The surface this binder covers on the co-chaperonin GroES, from Clostridiales Family XVII. Incertae Sedis, takes in a long loop, the short helix and strand that follow it, and a stretch near the end of the chain. It mixes greasy side chains with charged ones. Our binder is a 90-residue minibinder that meets it with three helices.

Here is the target: MELRPLSDHVIIKPIVEEKTVAGIVLPDTAHDQLGRGEVVAVGSGRLLENGTRAQLEVHVGEVVLYAADAGMKVRLENQDYLLLRESDIMAVMAPAKVPA

And here is the starting binder: SLSKKERARAARIQSILERALALILEQLKGDDKGAFRAFISVGRKLGASKKLVARALEKFAKAGDKSAKKLLRFLRKQKTDNIDAINVNQ

Backbone model:
Amino acid sequence: MELRPLSDHVIIKPIVEEKTVAGIVLPDTAHDQLGRGEVVAVGSGRLLENGTRAQLEVHVGEVVLYAADAGMKVRLENQDYLLLRESDIMAVMAPAKVPA
Amino acid sequence: SLSKKERARAARIQSILERALALILEQLKGDDKGAFRAFISVGRKLGASKKLVARALEKFAKAGDKSAKKLLRFLRKQKTDNIDAINVNQ
Repeated sequence: MELRPLSDHVIIKPIVEEKTVAGIVLPDTAHDQLGRGEVVAVGSGRLLENGTRAQLEVHVGEVVLYAADAGMKVRLENQDYLLLRESDIMAVMAPAKVPA
Repeated sequence: SLSKKERARAARIQSILERALALILEQLKGDDKGAFRAFISVGRKLGASKKLVARALEKFAKAGDKSAKKLLRFLRKQKTDNIDAINVNQ
């Protein structure tokens, strides 16, 4: 099953986070936590005034940091996903998977 | 001279930068240029000053993180104080 995100929306599958990283205890504020996730679907891009679509900066298979409080939780086929806007993605940390 | 609201915003940004840095250094271990690019991207998304970005790196460098020391060195080589002017797409 696939949701098809529209415009500048992106669907990610969250990656389970460790509570400590490299021996450094992460600061914990309830409003500003970041998550890691894998991009599972991307929209066609925001429609521009010239009739073309702005290409999204993220691609399926990439690992990203995102604002953990952003977006909408989507549960499909007993799996949890997040529906985000591209602007909720803070950084791309891994390249897209090699195409078949 | 910063207002209470401005100090709260700066503290919030600092906390997010620290969390982002920890995750970035874990994910991109051994790729300092990639880590720098990712961290600057987070700083830009938050509207963080170069000073706030540097403060997060300094905290990790003081804790002994060698990659953070390298990233701090990359940041200090930038002649601009405008984080949006730093070239991260190399």

Every structure and every change in binding you will meet comes from a computer model judging predicted interfaces, and none is measured. We compare each variant with the parent sequence, meaning the best design so far. Replacements are always in the binder.

## Positions 27, 28 and 46

Should the binder carry glutamine 27 to glutamate, leucine 28 to methionine and leucine 46 to tryptophan, its predicted affinity will fall. In the parent, Gln27 hydrogen-bonds to target Arg36 and joins binder Leu28 against target Met93, while binder Leu46 rests on target Met90. The model cannot place the variant reliably, so we cannot tell which replacement does the harm.

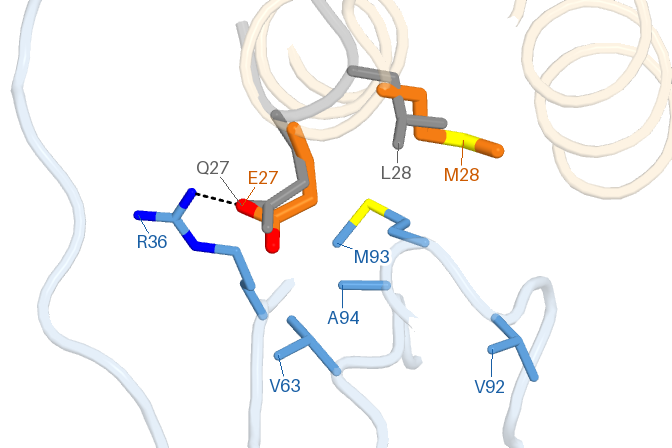
Glutamine 27 to glutamate and leucine 28 to methionine near target Arg36 and Met93, with old side chains gray, new ones orange and target residues blue. In every panel, a dashed line is a polar contact in that particular model; the text follows the consensus of the predictions, so the two can differ.

## Positions 16, 26 and 27

Predicted affinity following isoleucine 16 to arginine, glutamate 26 to glutamine and glutamine 27 to tyrosine decreases. The parent's Ile16 lies against target Leu34, and its Glu26 forms a salt bridge with target Arg36. Putting a charge beside a leucine and removing an arginine's partner could both hurt, but no dependable structure emerges to show it.

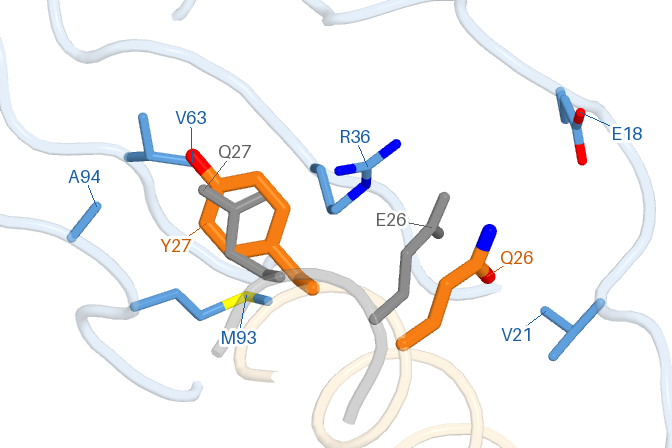
Glutamine 27 to tyrosine and glutamate 26 to glutamine, with target Glu18, Val21, Arg36 and Met93.

## Positions 19, 22 and 45

Consider arginine 19 to leucine, alanine 22 to valine and lysine 45 to histidine. Relative to the parent sequence, predicted affinity is raised. Where Arg19 meets only target Leu26, the leucine also reaches Ala30, His31 and Leu34, a largely nonpolar patch that plausibly suits an uncharged side chain. Binder Val22 keeps target Val21 but gives up Leu26. On the binder's second helix, His45 keeps target Met90 and adds a hydrogen bond to the backbone of target Ser87, although binder Leu46 loses its contact with Met90. We cannot divide the credit, and all three replacements go forward.

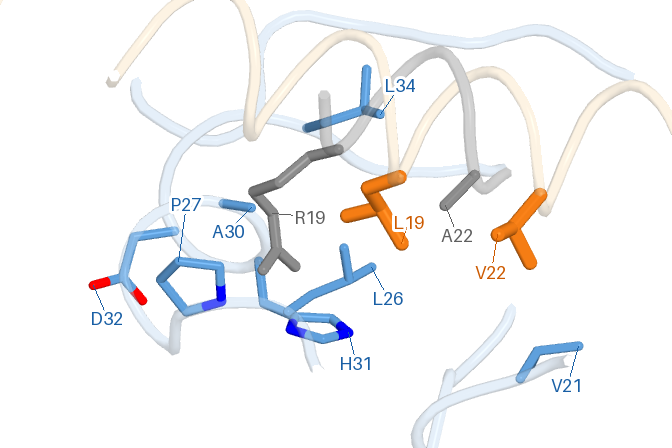
Arginine 19 to leucine and alanine 22 to valine, with target Val21, Leu26, Ala30, His31 and Leu34.

## Positions 19, 23 and 41

With leucine 19 to isoleucine, leucine 23 to alanine and serine 41 to asparagine, the binder is predicted to underperform the parent by a wide margin. Binder Leu23 normally spans target Glu17, Arg36 and Leu65, and binder Ser41 hydrogen-bonds to the backbone of target Met90. An alanine at 23 might leave a hollow, but the variant's placement is too uncertain to check.

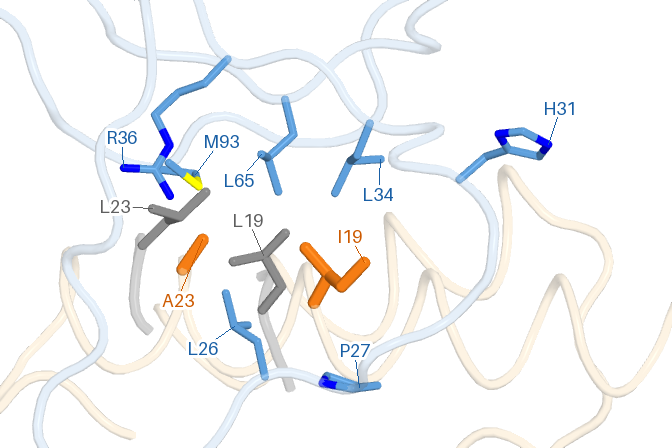
Leucine 19 to isoleucine and leucine 23 to alanine, with target Leu26, Leu34, Arg36 and Leu65.

## Positions 18, 22 and 27

Should the binder carry glutamate 18 to aspartate, valine 22 to isoleucine and glutamine 27 to isoleucine, its computed affinity will fall sharply. The new Asp18 and Ile22 both gain contact with target Leu26. But Ile27 has no side-chain group for hydrogen bonding to target Arg36, it loses target Val63, and the salt bridge from binder Glu26 goes too. Leaving that arginine without these partners probably outweighs the added packing.

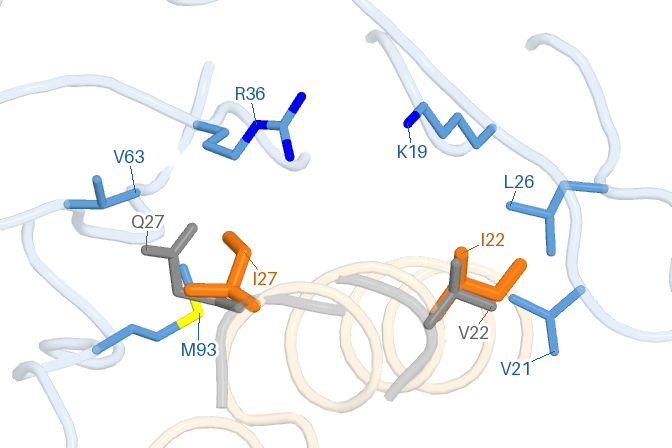
Glutamine 27 to isoleucine and valine 22 to isoleucine, with target Val21, Leu26, Arg36 and Met93.

## Positions 23, 27 and 41

Modelled affinity following leucine 23 to arginine, glutamine 27 to methionine and serine 41 to tryptophan decreases steeply. No trustworthy arrangement is found. We can only note that the variant puts a positive charge where Leu23 touches target Arg36, and removes the side chains that hydrogen-bond to that arginine and to the target backbone at Met90.

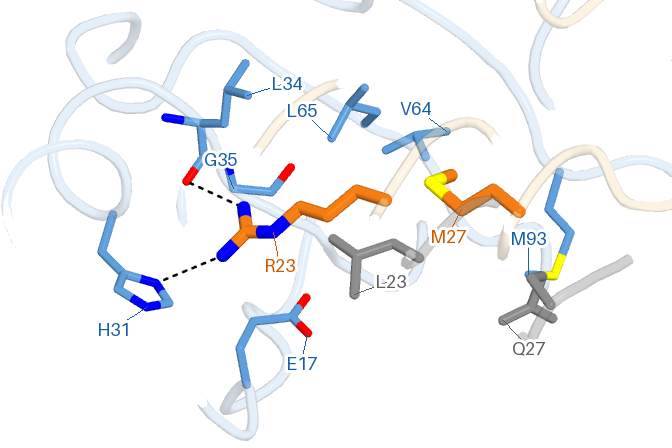
Leucine 23 to arginine and glutamine 27 to methionine, with target Glu17, Leu34, Leu65 and Met93.

## Tyrosine at position 16

Consider isoleucine 16 to tyrosine, on its own. Predicted affinity is greatly lowered. The ring keeps target Gln33 and Leu34 and even reaches Met90, while binder Arg12 loses its contact with Gln33. The contacts hardly explain so large a drop; perhaps the ring is too bulky for this spot.

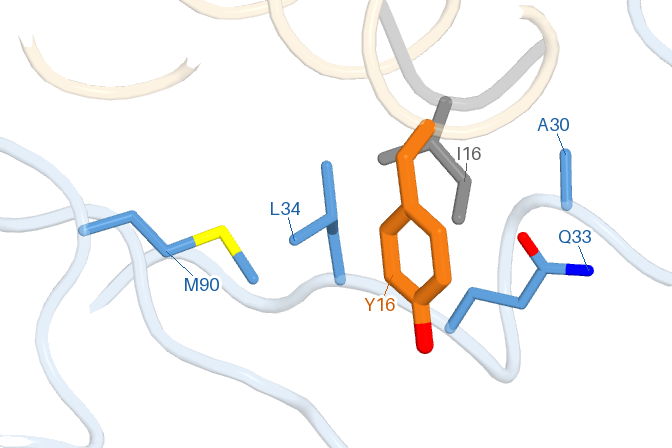
Isoleucine 16 to tyrosine, with target Ala30, Gln33, Leu34 and Met90.

## Leucine at position 16

Given isoleucine 16 to leucine, the binder is expected to underperform the parent. The two side chains are the same size but branch differently, and the leucine keeps target Gln33 while letting go of Leu34. That lost hydrophobic contact is the likely cost.

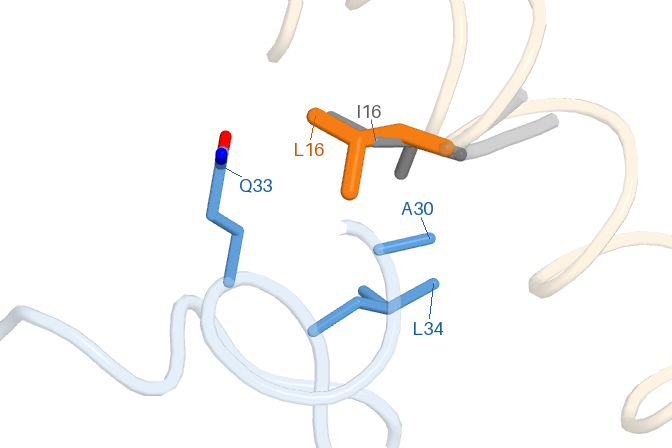
Isoleucine 16 to leucine, with target Ala30, Gln33 and Leu34.

## Tyrosine at position 23

Should the binder carry leucine 23 to tyrosine, its predicted affinity will rise. The tyrosine keeps target Arg36 and Leu65 and trades Glu17 for Leu34. An aromatic ring can lie along an arginine while covering nearby leucines, which may be why it gains even though binder Gln27 loses its hydrogen bond to Arg36. Tyr23 joins the parent sequence.

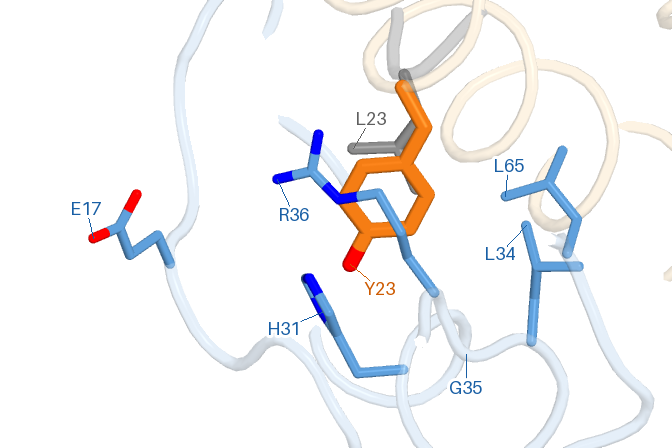
Leucine 23 to tyrosine, with target Glu17, Leu34, Arg36 and Leu65.

## Leucine at 16 with tyrosine at 23

Predicted affinity following isoleucine 16 to leucine, now in the new parent, is roughly maintained. The leucine again leaves target Leu34, but this time touches Ala30 as well as Gln33, and binder Gln27 recovers its hydrogen bond. With binder Tyr23 now covering Leu34, that contact may matter less at 16. So the same replacement can fare differently among different neighbours. The parent keeps its isoleucine.

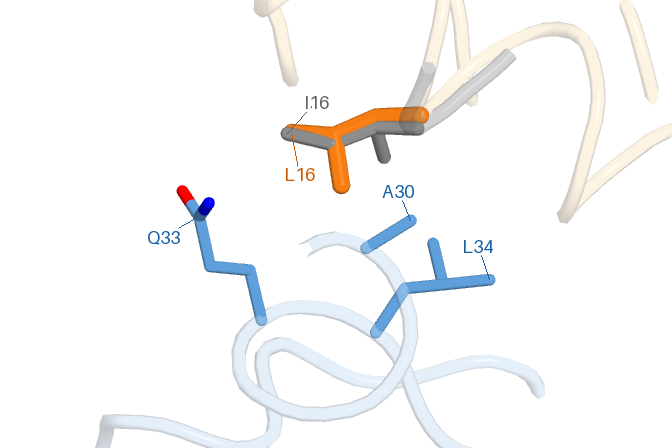
Isoleucine 16 to leucine, shown with target Ala30, Gln33 and Leu34.

## Positions 18, 28 and 79

Consider glutamate 18 to aspartate, leucine 28 to methionine and lysine 79 to proline. Computed affinity is neither clearly raised nor lowered. Either acid at 18 only grazes target Leu26, Met28 keeps target Met93 while losing Ala94, and position 79 has no lasting contact with the target. Binder Gln27 regains its hydrogen bond, yet the parent stands.

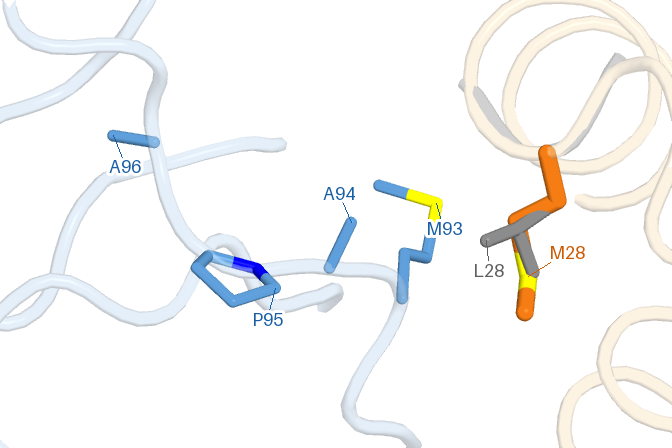
Leucine 28 to methionine, with target Met93, Ala94 and Pro95.

## Positions 27, 31 and 60

With glutamine 27 to tyrosine, aspartate 31 to tyrosine and phenylalanine 60 to leucine, the binder is predicted to underperform the parent. Tyr27 meets the same target Val63 and Met93 as the glutamine, and Tyr31 merely brushes target Pro95. On the binder's third helix, the smaller Leu60 holds target Ile24 but no longer reaches Val21, a possible source of the loss.

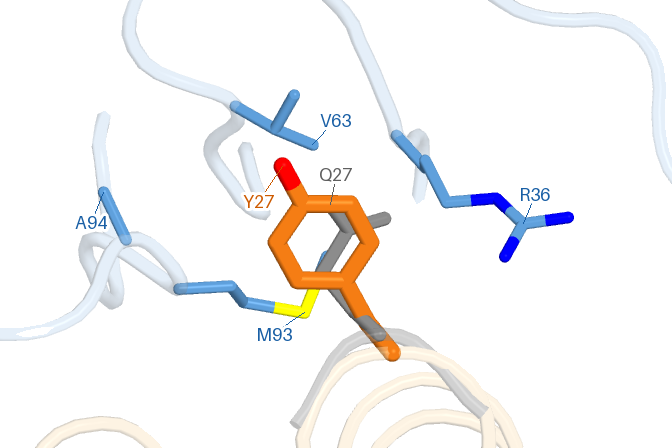
Glutamine 27 to tyrosine, with target Arg36, Val63 and Met93.

## Positions 16, 26 and 28

Should the binder carry isoleucine 16 to valine, glutamate 26 to arginine and leucine 28 to serine, its expected affinity will fall. Val16 keeps the isoleucine's partners. Arg26, however, forfeits the salt bridge and brings a positive charge toward target Lys19 and Arg36, while little Ser28 scarcely reaches target Met93. Either could account for the result.

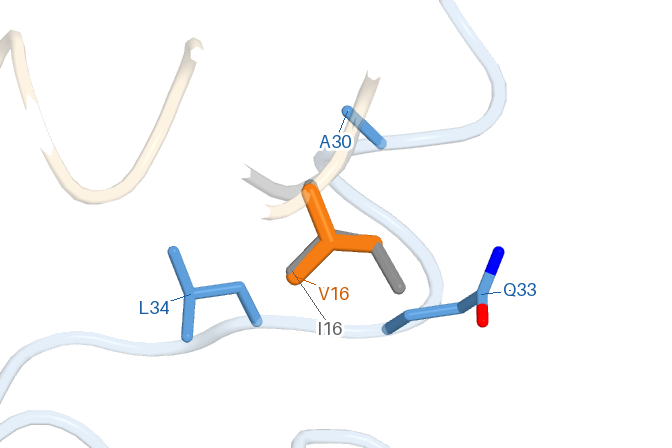
Isoleucine 16 to valine, with target Ala30, Gln33 and Leu34.

## Positions 26, 27 and 60

Predicted affinity following glutamate 26 to glutamine, glutamine 27 to isoleucine and phenylalanine 60 to tryptophan decreases greatly. Gln26 has nearly the glutamate's shape without its charge, and the salt bridge to target Arg36 disappears. Ile27 loses target Val63, and Trp60 exchanges target Val21 for Leu26. Again, a large loss accompanies the removal of polar partners from around Arg36.

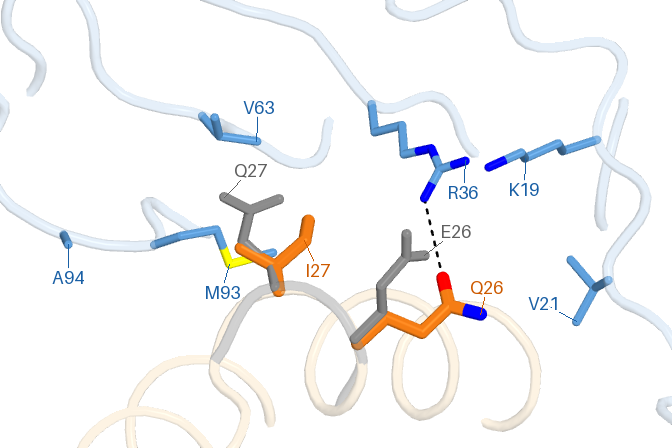
Glutamine 27 to isoleucine and glutamate 26 to glutamine, with target Lys19, Arg36, Val63 and Met93.

## Positions 16, 18 and 26

Consider isoleucine 16 to leucine, glutamate 18 to aspartate and glutamate 26 to aspartate. Predicted affinity is raised. The glutamate at 26 forms a salt bridge only with target Arg36, whereas the shorter aspartate pairs with both Lys19 and Arg36. Leu16 meets target Ala30 and Gln33, and Asp18 stays at the fringe. Binder Gln27 regains its hydrogen bond, and binder Leu46 returns to target Met90. Leu16 and Asp18 have each appeared in a neutral variant of this parent, so Asp26 is the likeliest contributor, though it is not tested alone. All three go forward.

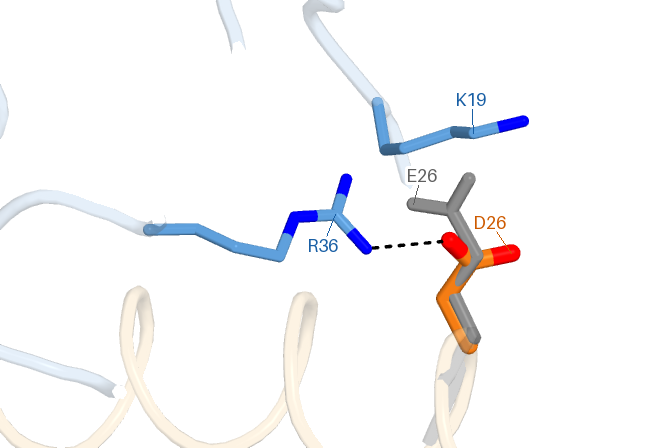
Glutamate 26 to aspartate, with target Lys19 and Arg36.

## Positions 20, 26 and 46

Given alanine 20 to glutamate, aspartate 26 to asparagine and leucine 46 to methionine, the binder is computed to fall far short of the parent. The model settles on no convincing complex. Asparagine lacks the charge for the two salt bridges, and a glutamate may fit poorly where Ala20 lightly touches target Leu34 and Leu65, but both explanations are conjecture.

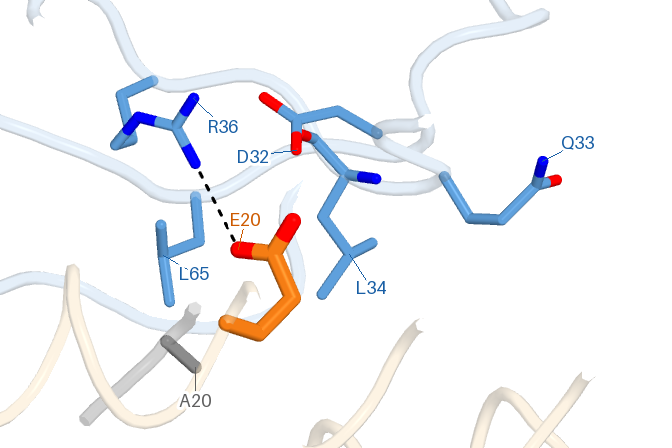
Alanine 20 to glutamate, with target Leu34, Arg36 and Leu65.

## Positions 15, 28 and 59

Should the binder carry serine 15 to histidine, leucine 28 to isoleucine and lysine 59 to valine, its predicted affinity will drop a long way. Ser15 sits against target Pro27, which the histidine only skims. Ile28 keeps target Met93, but Val59 makes only faint contact with target Ile24, where the longer lysine rests. Binder Asp26 also loses its salt bridge to target Lys19, suggesting that the grip on the whole loop loosens.

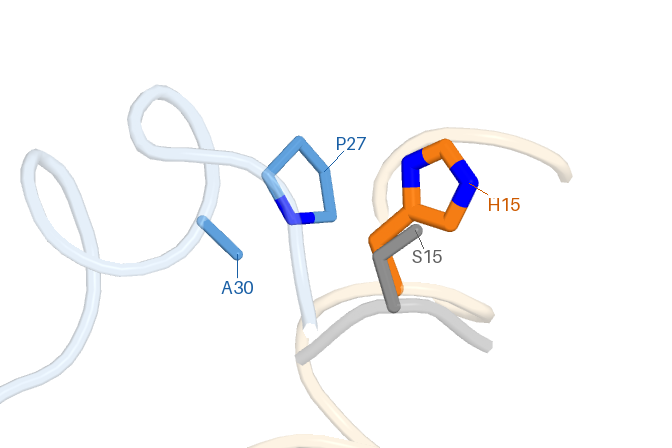
Serine 15 to histidine, with target Pro27 and Ala30.

## What this surface asks of a binder

The best design carries Leu16, Asp18, Leu19, Val22, Tyr23, Asp26 and His45 as its replacements. It is predicted to bind far better than the starting binder, and the model is confident of its interface.

Its sequence is: SLSKKERARAARIQSLLDLALVYILDQLKGDDKGAFRAFISVGRHLGASKKLVARALEKFAKAGDKSAKKLLRFLRKQKTDNIDAINVNQ

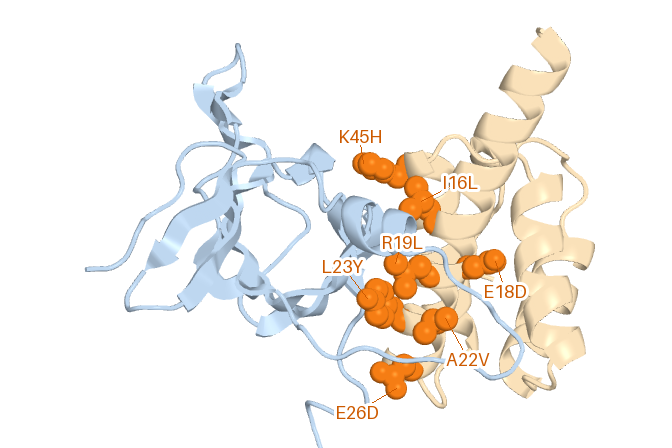
The whole final complex, with the target pale blue, the binder pale orange and side chains that differ from the start as orange spheres.

The predictions favor a first helix that is nonpolar along one stretch and acidic just beyond. That means leucine at 19 for the patch around target Leu26 and Leu34, valine at 22 against target Val21, and a medium aliphatic side chain at 16. Tyrosine at 23, covering target Leu34, Arg36 and Leu65, is the one gain shown by a single replacement. At 26 they favor an acid, with aspartate reaching both target Lys19 and Arg36, and at 27 a glutamine.

Around that core, the favored design sets binder Ile24 and Leu28 against target Met93. Binder Ser41 and His45 hydrogen-bond to the target backbone, while Val42 and Leu46 cover target Met90. Binder Ser15 rests on target Pro27, and binder Lys59 and Phe60 on target Ile24.

The predictions argue most directly against tyrosine at 16. They also discourage losing the negative charge at 26, replacing Gln27, putting alanine or arginine at 23, and enlarging Ser41, although those warnings all come from variants with several replacements at once.